Designing a minibinder against a cyanobacterial nuclear transport factor 2 family protein

The site on this nuclear transport factor 2 family protein from Cyanophyceae mixes oily side chains with polar groups across helices, strands and loops. A binder has to bury greasy surface there without stranding polar atoms that give up their water. Every structure and binding outcome described here is a computational prediction, not a measurement.

Target sequence: MPSVSEQQIIDVEERLRLAMLSSDVEALDELISADVIFTSHLGQVVSKQDDLAFHRAGVFKFQTIKPSERKIKFIEGLAIVSVRVQLTGIFGESPFTDDLRYTRIWCRRSSGTWQIVAGHSSAVQEKSFF

Starting binder, 76 residues: EKEKEEKELKEFAEKLRKKYGAEEIFVIDEDGNILFSLANSNLPDVPPPDLLMFFRVEHFELNGRKFIFVFRPKAQ

Predicted starting complex, target first:
Amino acid sequence: MPSVSEQQIIDVEERLRLAMLSSDVEALDELISADVIFTSHLGQVVSKQDDLAFHRAGVFKFQTIKPSERKIKFIEGLAIVSVRVQLTGIFGESPFTDDLRYTRIWCRRSSGTWQIVAGHSSAVQEKSFF
Amino acid sequence: EKEKEEKELKEFAEKLRKKYGAEEIFVIDEDGNILFSLANSNLPDVPPPDLLMFFRVEHFELNGRKFIFVFRPKAQ
Repeated sequence: MPSVSEQQIIDVEERLRLAMLSSDVEALDELISADVIFTSHLGQVVSKQDDLAFHRAGVFKFQTIKPSERKIKFIEGLAIVSVRVQLTGIFGESPFTDDLRYTRIWCRRSSGTWQIVAGHSSAVQEKSFF
Repeated sequence: EKEKEEKELKEFAEKLRKKYGAEEIFVIDEDGNILFSLANSNLPDVPPPDLLMFFRVEHFELNGRKFIFVFRPKAQ
């Protein structure tokens, strides 16, 4: 069985997944720290404001988000998550498929809620091009 | 004027499209409104290979307003 703290992280990870799928800007606003540092696979630092603007605009829509191979390390009120995420969606009118591994750092706030304070994504290099 | 502003935004979007090989660029404001998009009309009808698709973001500030350019660069 997961510990109570581990179950809390599993729950917020699932809430994040559902919020991304539905472009639930209010949920994303609650789950993501205003000062988050997220670095994409392309080496770009993406702000919370950019992320929320993307979802509001609907420039991309996720169709599936399938996590696997999740590891959770709990350190002094932080939770470090490493999770593989296979994604499908549409950017504009063009479908996309990605296979990424995210590292996310969740921080427990004084209110007892969890927020993402840092993250990084990398491509999983298992795919054949043919 | 807004026509001059749109022209400058389109010029920057076209520079990004060429630099990164993007098929489509969306230009949005900080409130999440799509102002316009630029697309390559010569989209292939051949099924794409398995490519990793990442979004790239570029910012452009004009007349004290920030604009967000989001697109898919060509995979490496």

Each trial makes one or more swaps in the reference, the best design so far, and is compared with it. The first reference is the starting binder, which has no reliably predicted position on the target.

Trial 1 is E58D, which shortens an acidic side chain in the binder's third strand, where Glu58 has no assignable contacts. Predicted binding is probably indistinguishable from that of the reference. The binder still cannot be placed with confidence, and the swap is not kept.

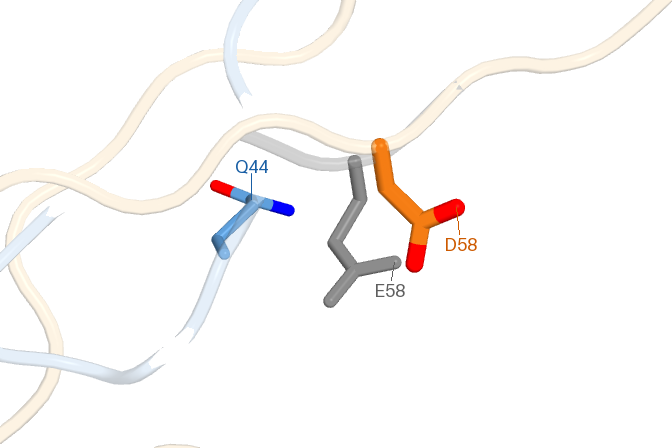
E58D near target Gln44, with the old side chain in gray, the new one in orange and target residues in blue. Here and below, any dashes link polar atoms that lie close in one sampled model; a bond that most other predictions lack is treated as absent in the text.

Trial 2 is F26D, in the first strand, where the contacts of binder Phe26 are also unknown. Following this swap, predicted binding is reduced, and it is dropped. Trading an aromatic ring for a charge may remove useful nonpolar surface, but the pose remains too uncertain to tell.

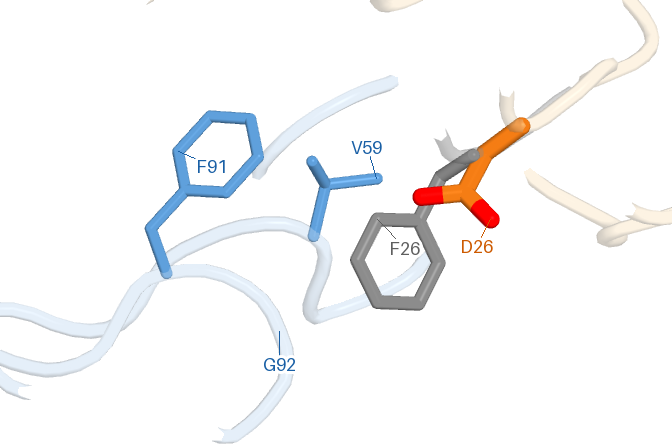
F26D with target Val59, Phe91 and Gly92.

Trial 3 is E24T+V57Q+I68L, changing the binder's first, third and fourth strands at residues with no established partners. Modelled engagement of the target wanes. No dependable pose emerges, the loss cannot be assigned to any one swap, and all are discarded.

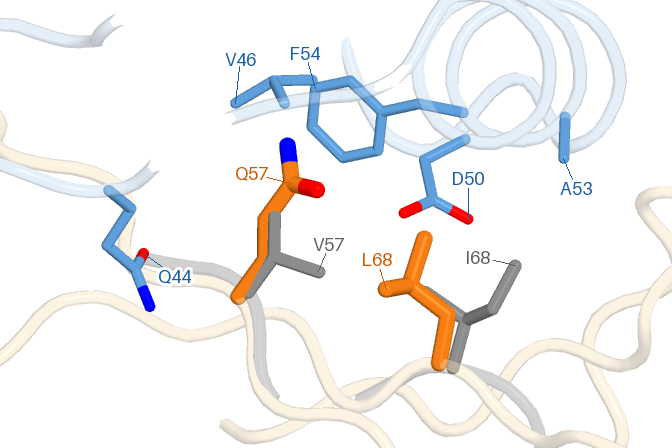
V57Q and I68L with target Gln44, Val46, Asp50, Ala53 and Phe54.

Trial 4 is V57F, enlarging binder Val57, a third-strand residue with no known contacts so far. The swap is predicted to strengthen binding. The binder now has a credible pose, in which Phe57 lies against target Val46, Asp50 and Phe54 while its backbone hydrogen-bonds to target Gln44. The ring probably reaches nonpolar surface that valine cannot, helping to anchor the strand. This variant becomes the reference.

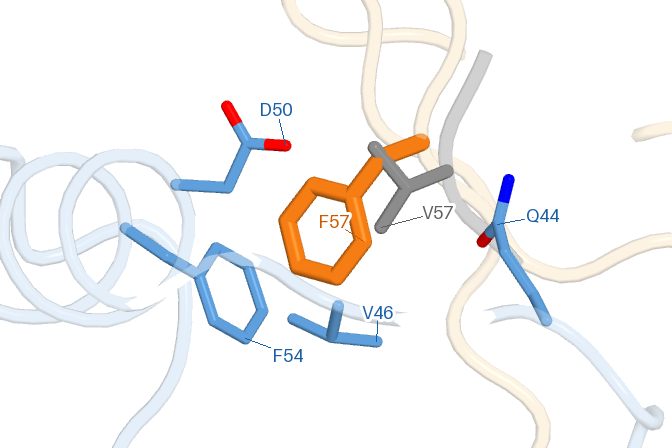
V57F with target Gln44, Val46, Asp50 and Phe54.

Trial 5 is R56L, next door, where binder Arg56 only grazes target Leu42 and Gln44. The prediction marks it as probably looser than the reference. The pose becomes uncertain again, which the light contacts of arginine do not explain. Arg56 stays.

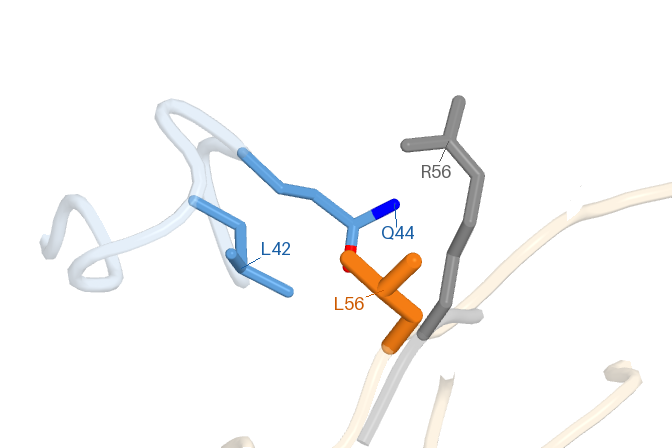
R56L with target Leu42 and Gln44.

Trial 6 is G32L, in a binder loop where Gly32 brushes target Ala53, Arg56 and Ala57. Following the swap, computed binding is reduced. The binder loses its defined placement, perhaps because leucine crowds the target helix or because the loop needs a backbone shape that suits glycine. Gly32 stays.

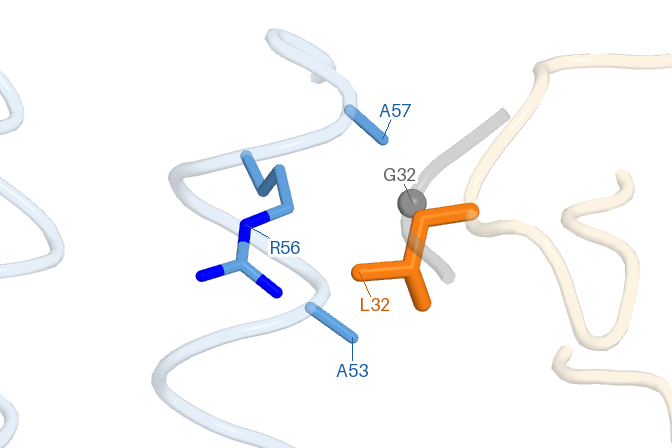
G32L with target Ala53, Arg56 and Ala57.

Trial 7 is D50F, at a binder loop aspartate that makes no consistent contact with the target. Predicted engagement wanes. With the pose no longer reliable, there are no contacts to explain the loss, and the swap is set aside.

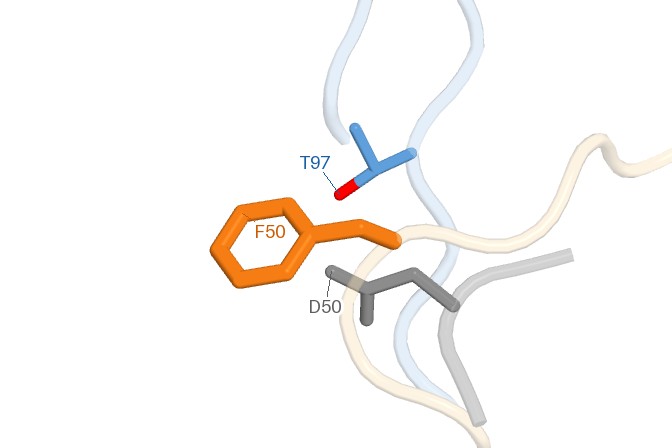
D50F with target Thr97.

Trial 8 is R72I, in the loop after the fourth strand, where binder Arg72 rests against target Phe91. The swap leaves predicted binding about as it is. Isoleucine also meets Phe91, and binder Phe57 adds side-chain contact with target Gln44. At this stage either side chain seems adequate beside the ring, and the reference is unchanged.

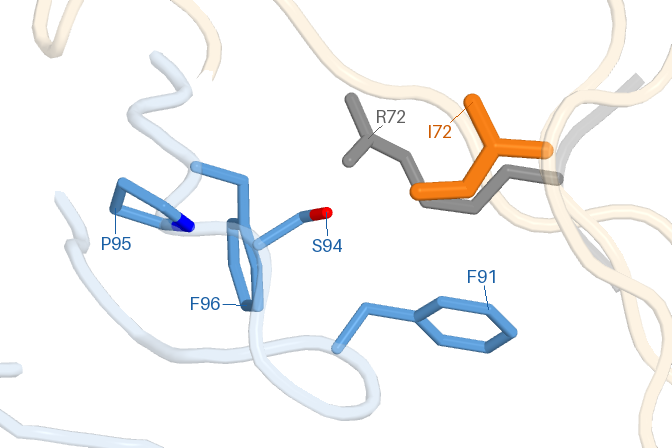
R72I with target Phe91, Ser94, Pro95 and Phe96.

Trial 9 is V70I, in the fourth strand, where binder Val70 touches target Phe54 and Phe91. The variant is modelled as probably tighter than the reference. Ile70 keeps those partners and also reaches target Val59 and Phe60. Elsewhere, binder Arg56 and Phe57 settle against target Gln44 and binder Pro47 against target Pro95, while binder Phe57 leaves target Asp50 and binder Pro73 leaves target Leu42. The added carbon likely fills the hydrophobic patch better while preserving the beta branching that suits a strand. V70I joins V57F in the reference.

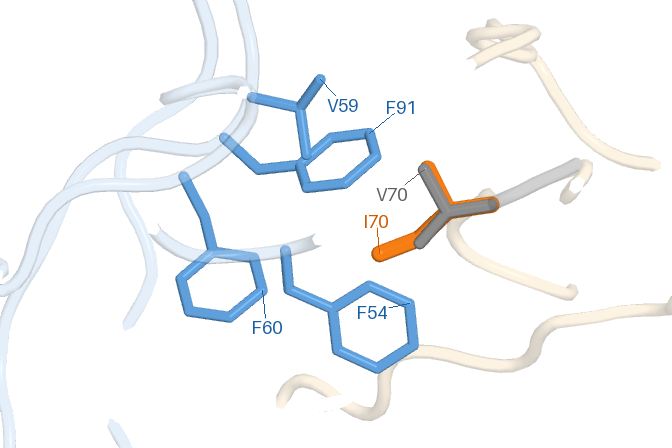
V70I with target Phe54, Val59, Phe60 and Phe91.

Trial 10 applies R72I to this reference, in which binder Arg72 both touches target Phe91 and hydrogen-bonds to target Ser94. Following the swap, predicted binding is reduced. Ile72 retains Phe91 but cannot make the hydrogen bond. Binder Pro47 also loses target Pro95 and binder Ile68 loses target Phe54, although the backbone of binder Met53 gains a hydrogen bond to target His41. The lost contacts may together account for the decline, and Arg72 stays.

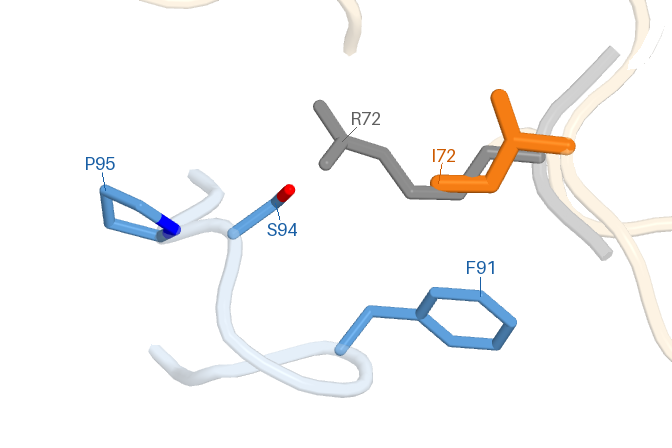
R72I with target Phe91, Ser94 and Pro95.

Trial 11 is L51K+L52P+M53L, in the loop before the third strand. Binder Leu51 skims target Thr97, Leu52 lies against target Asp98, and Met53 touches target Phe96 while its backbone hydrogen-bonds to Asp98. Predicted engagement intensifies greatly. Lys51 forms a backbone-to-backbone hydrogen bond with Thr97, and Pro52 sits lightly over Phe96, Thr97 and Asp98. Leu53 keeps the bond to Asp98 and nestles among target Phe60, Phe62, Phe91 and Phe96. Binder Pro47 loses target Pro95.

Plausibly, proline stiffens the loop so that its backbone pairs with the target strand while leucine fills an aromatic pocket. The swaps are tested only together, so none can take the credit alone. All three enter the reference.

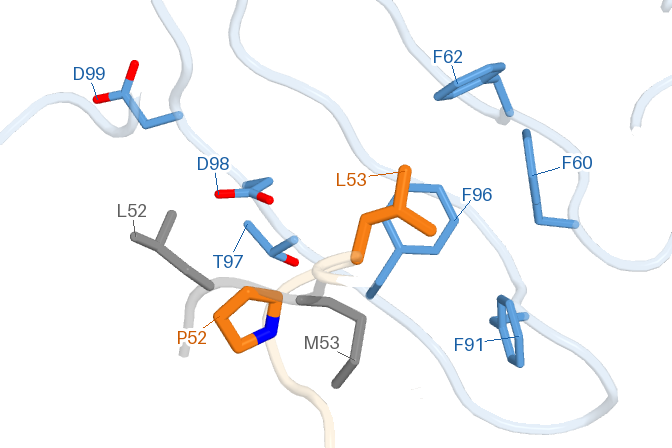
M53L and L52P with target Phe60, Phe62, Phe91, Phe96, Thr97, Asp98 and Asp99.

Trial 12 is R72I on the remodelled binder, whose Arg72 touches target Phe91 with no steady hydrogen bond. The swap is expected to weaken binding. Isoleucine touches the same ring, so the contacts do not explain the difference, and a lost bond to target Ser94 cannot be the general explanation at this position. The reference stands.

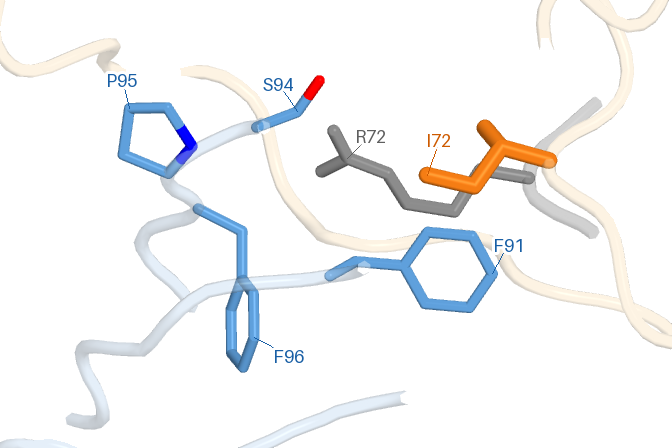
R72I with target Phe91, Ser94, Pro95 and Phe96.

Trial 13 is I34F, at a binder loop residue that sits against target Ala57 and Val59. The model makes it probably looser than the reference. Phe34 keeps Ala57 but loses Val59, and binder Arg56 slips off target Gln44. Binder Arg72 gains hydrogen bonds to target Ser94 and the Phe91 backbone, evidently without compensating. A flat ring probably fits these small side chains less well than isoleucine does, and Ile34 stays.

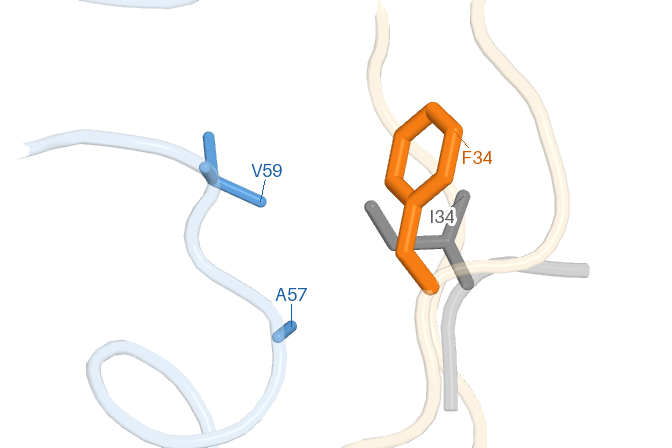
I34F with target Ala57 and Val59.

Trial 14 is P49E+D50P+R56L. In the binder's loop, Pro49 grazes target Pro95, while Asp50 now lies against target Pro95 and Phe96 and hydrogen-bonds to target Thr97, including its backbone. Binder Arg56 rests on target Leu42 and Gln44. Following these swaps, predicted binding is essentially unaltered. Glu49 and Leu56 keep their predecessors' partners, and Pro50 covers Pro95, Phe96 and Thr97 without the hydrogen bonds. Binder Leu53 gains contact with target Asp98 and a backbone hydrogen bond to target His41, and binder Phe57 regains target Asp50. Gains and losses may cancel, and the cost of R56L in trial 5 may depend on context or be masked here. The swaps are not adopted.

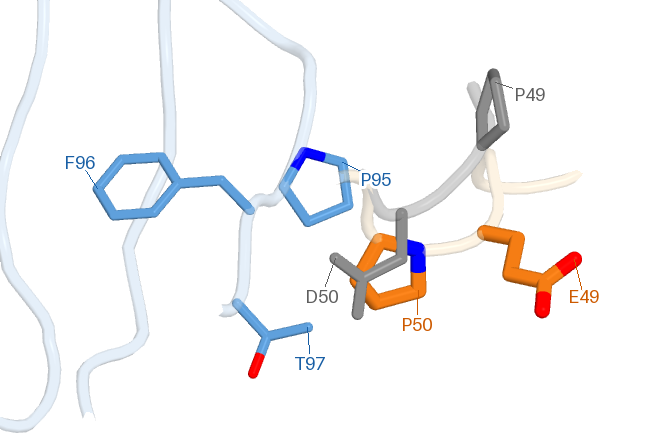
D50P and P49E with target Pro95, Phe96 and Thr97.

Trial 15 is G32A+F54L+R56Y. In the binder, loop residue Gly32 makes a backbone-to-backbone hydrogen bond with target Ala57, loop residue Phe54 touches target His41 and Leu42, and strand residue Arg56 touches target Leu42 and Gln44. Computed engagement wanes sharply. Ala32 meets target Arg56 and Ala57 but lacks the hydrogen bond, Leu54 finds no stable partner, and binder Phe55 loses target Phe54. Tyr56 keeps the contacts of arginine. The changes at 32 and 54 are the likelier causes, though neither is isolated, and all are discarded.

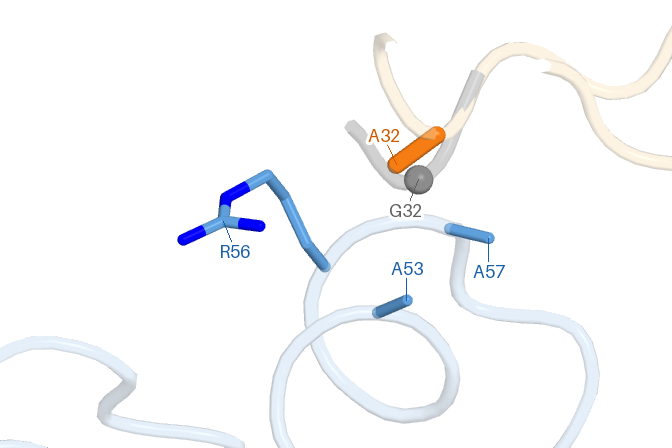
G32A with target Ala53, Arg56 and Ala57.

Trial 16 is R72V, shortening the binder side chain that lies against target Phe91. The swap is predicted to weaken binding greatly. Valine still touches Phe91, while binder Phe54 loses target His41 and the backbone of binder Leu53 gains a hydrogen bond to it. These shifts hardly explain so large a drop. Short, branched residues may suit this loop less well than flexible arginine once the rest of the interface is settled. Arg72 stays.

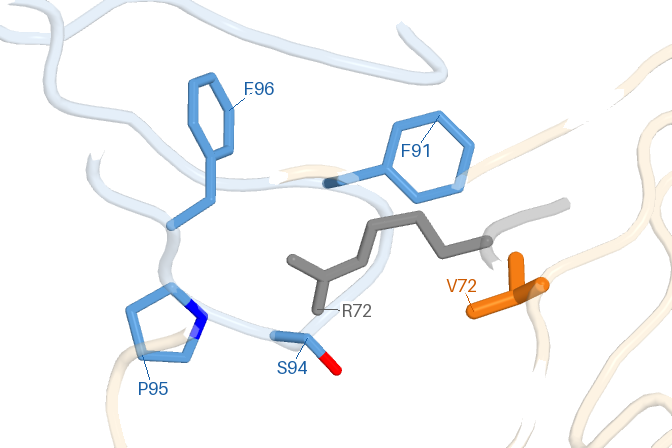
R72V with target Phe91, Ser94, Pro95 and Phe96.

The best design is the trial 11 variant, carrying L51K+L52P+M53L+V57F+V70I. It is predicted to bind far better than the starting binder, with a confidently modelled interface.

Final binder: EKEKEEKELKEFAEKLRKKYGAEEIFVIDEDGNILFSLANSNLPDVPPPDKPLFFRFEHFELNGRKFIFIFRPKAQ

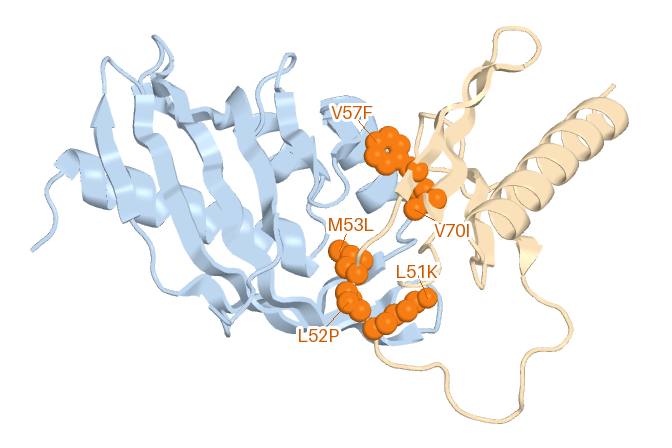
The final complex, with the target in pale blue, the binder in pale orange and side chains that differ from the start as orange spheres.

The predictions favor well-fitted hydrophobic side chains on this target's aromatic surface, with backbone hydrogen bonds around it. They favor phenylalanine at binder position 57, against target Gln44, Val46 and Phe54, and isoleucine at 70, against target Phe54, Val59 and Phe91. They also favor Lys51, Pro52 and Leu53 as a unit, bonding to target Thr97 and Asp98 and placing leucine among the phenylalanines. In the final model, binder Phe26 covers target Val59, Phe91 and Gly92, and binder Phe54 covers target His41 and Leu42. Binder Ile28 and Phe55 add nonpolar contact and binder His59 hydrogen-bonds to target Asp50, though these three are untested.

The predictions also favor keeping the binder's Gly32 and Ile34 beside target Ala57, and its Arg72 beside target Phe91. They argue against aspartate at 26, bulk at 32, phenylalanine at 34 or 50, and short branched residues at 72. Binder positions 50 and 56 tolerate proline and leucine in one combination, with no predicted gain. Greasiness alone is not enough: the favored hydrophobic swaps are those that reach more of the target's nonpolar surface.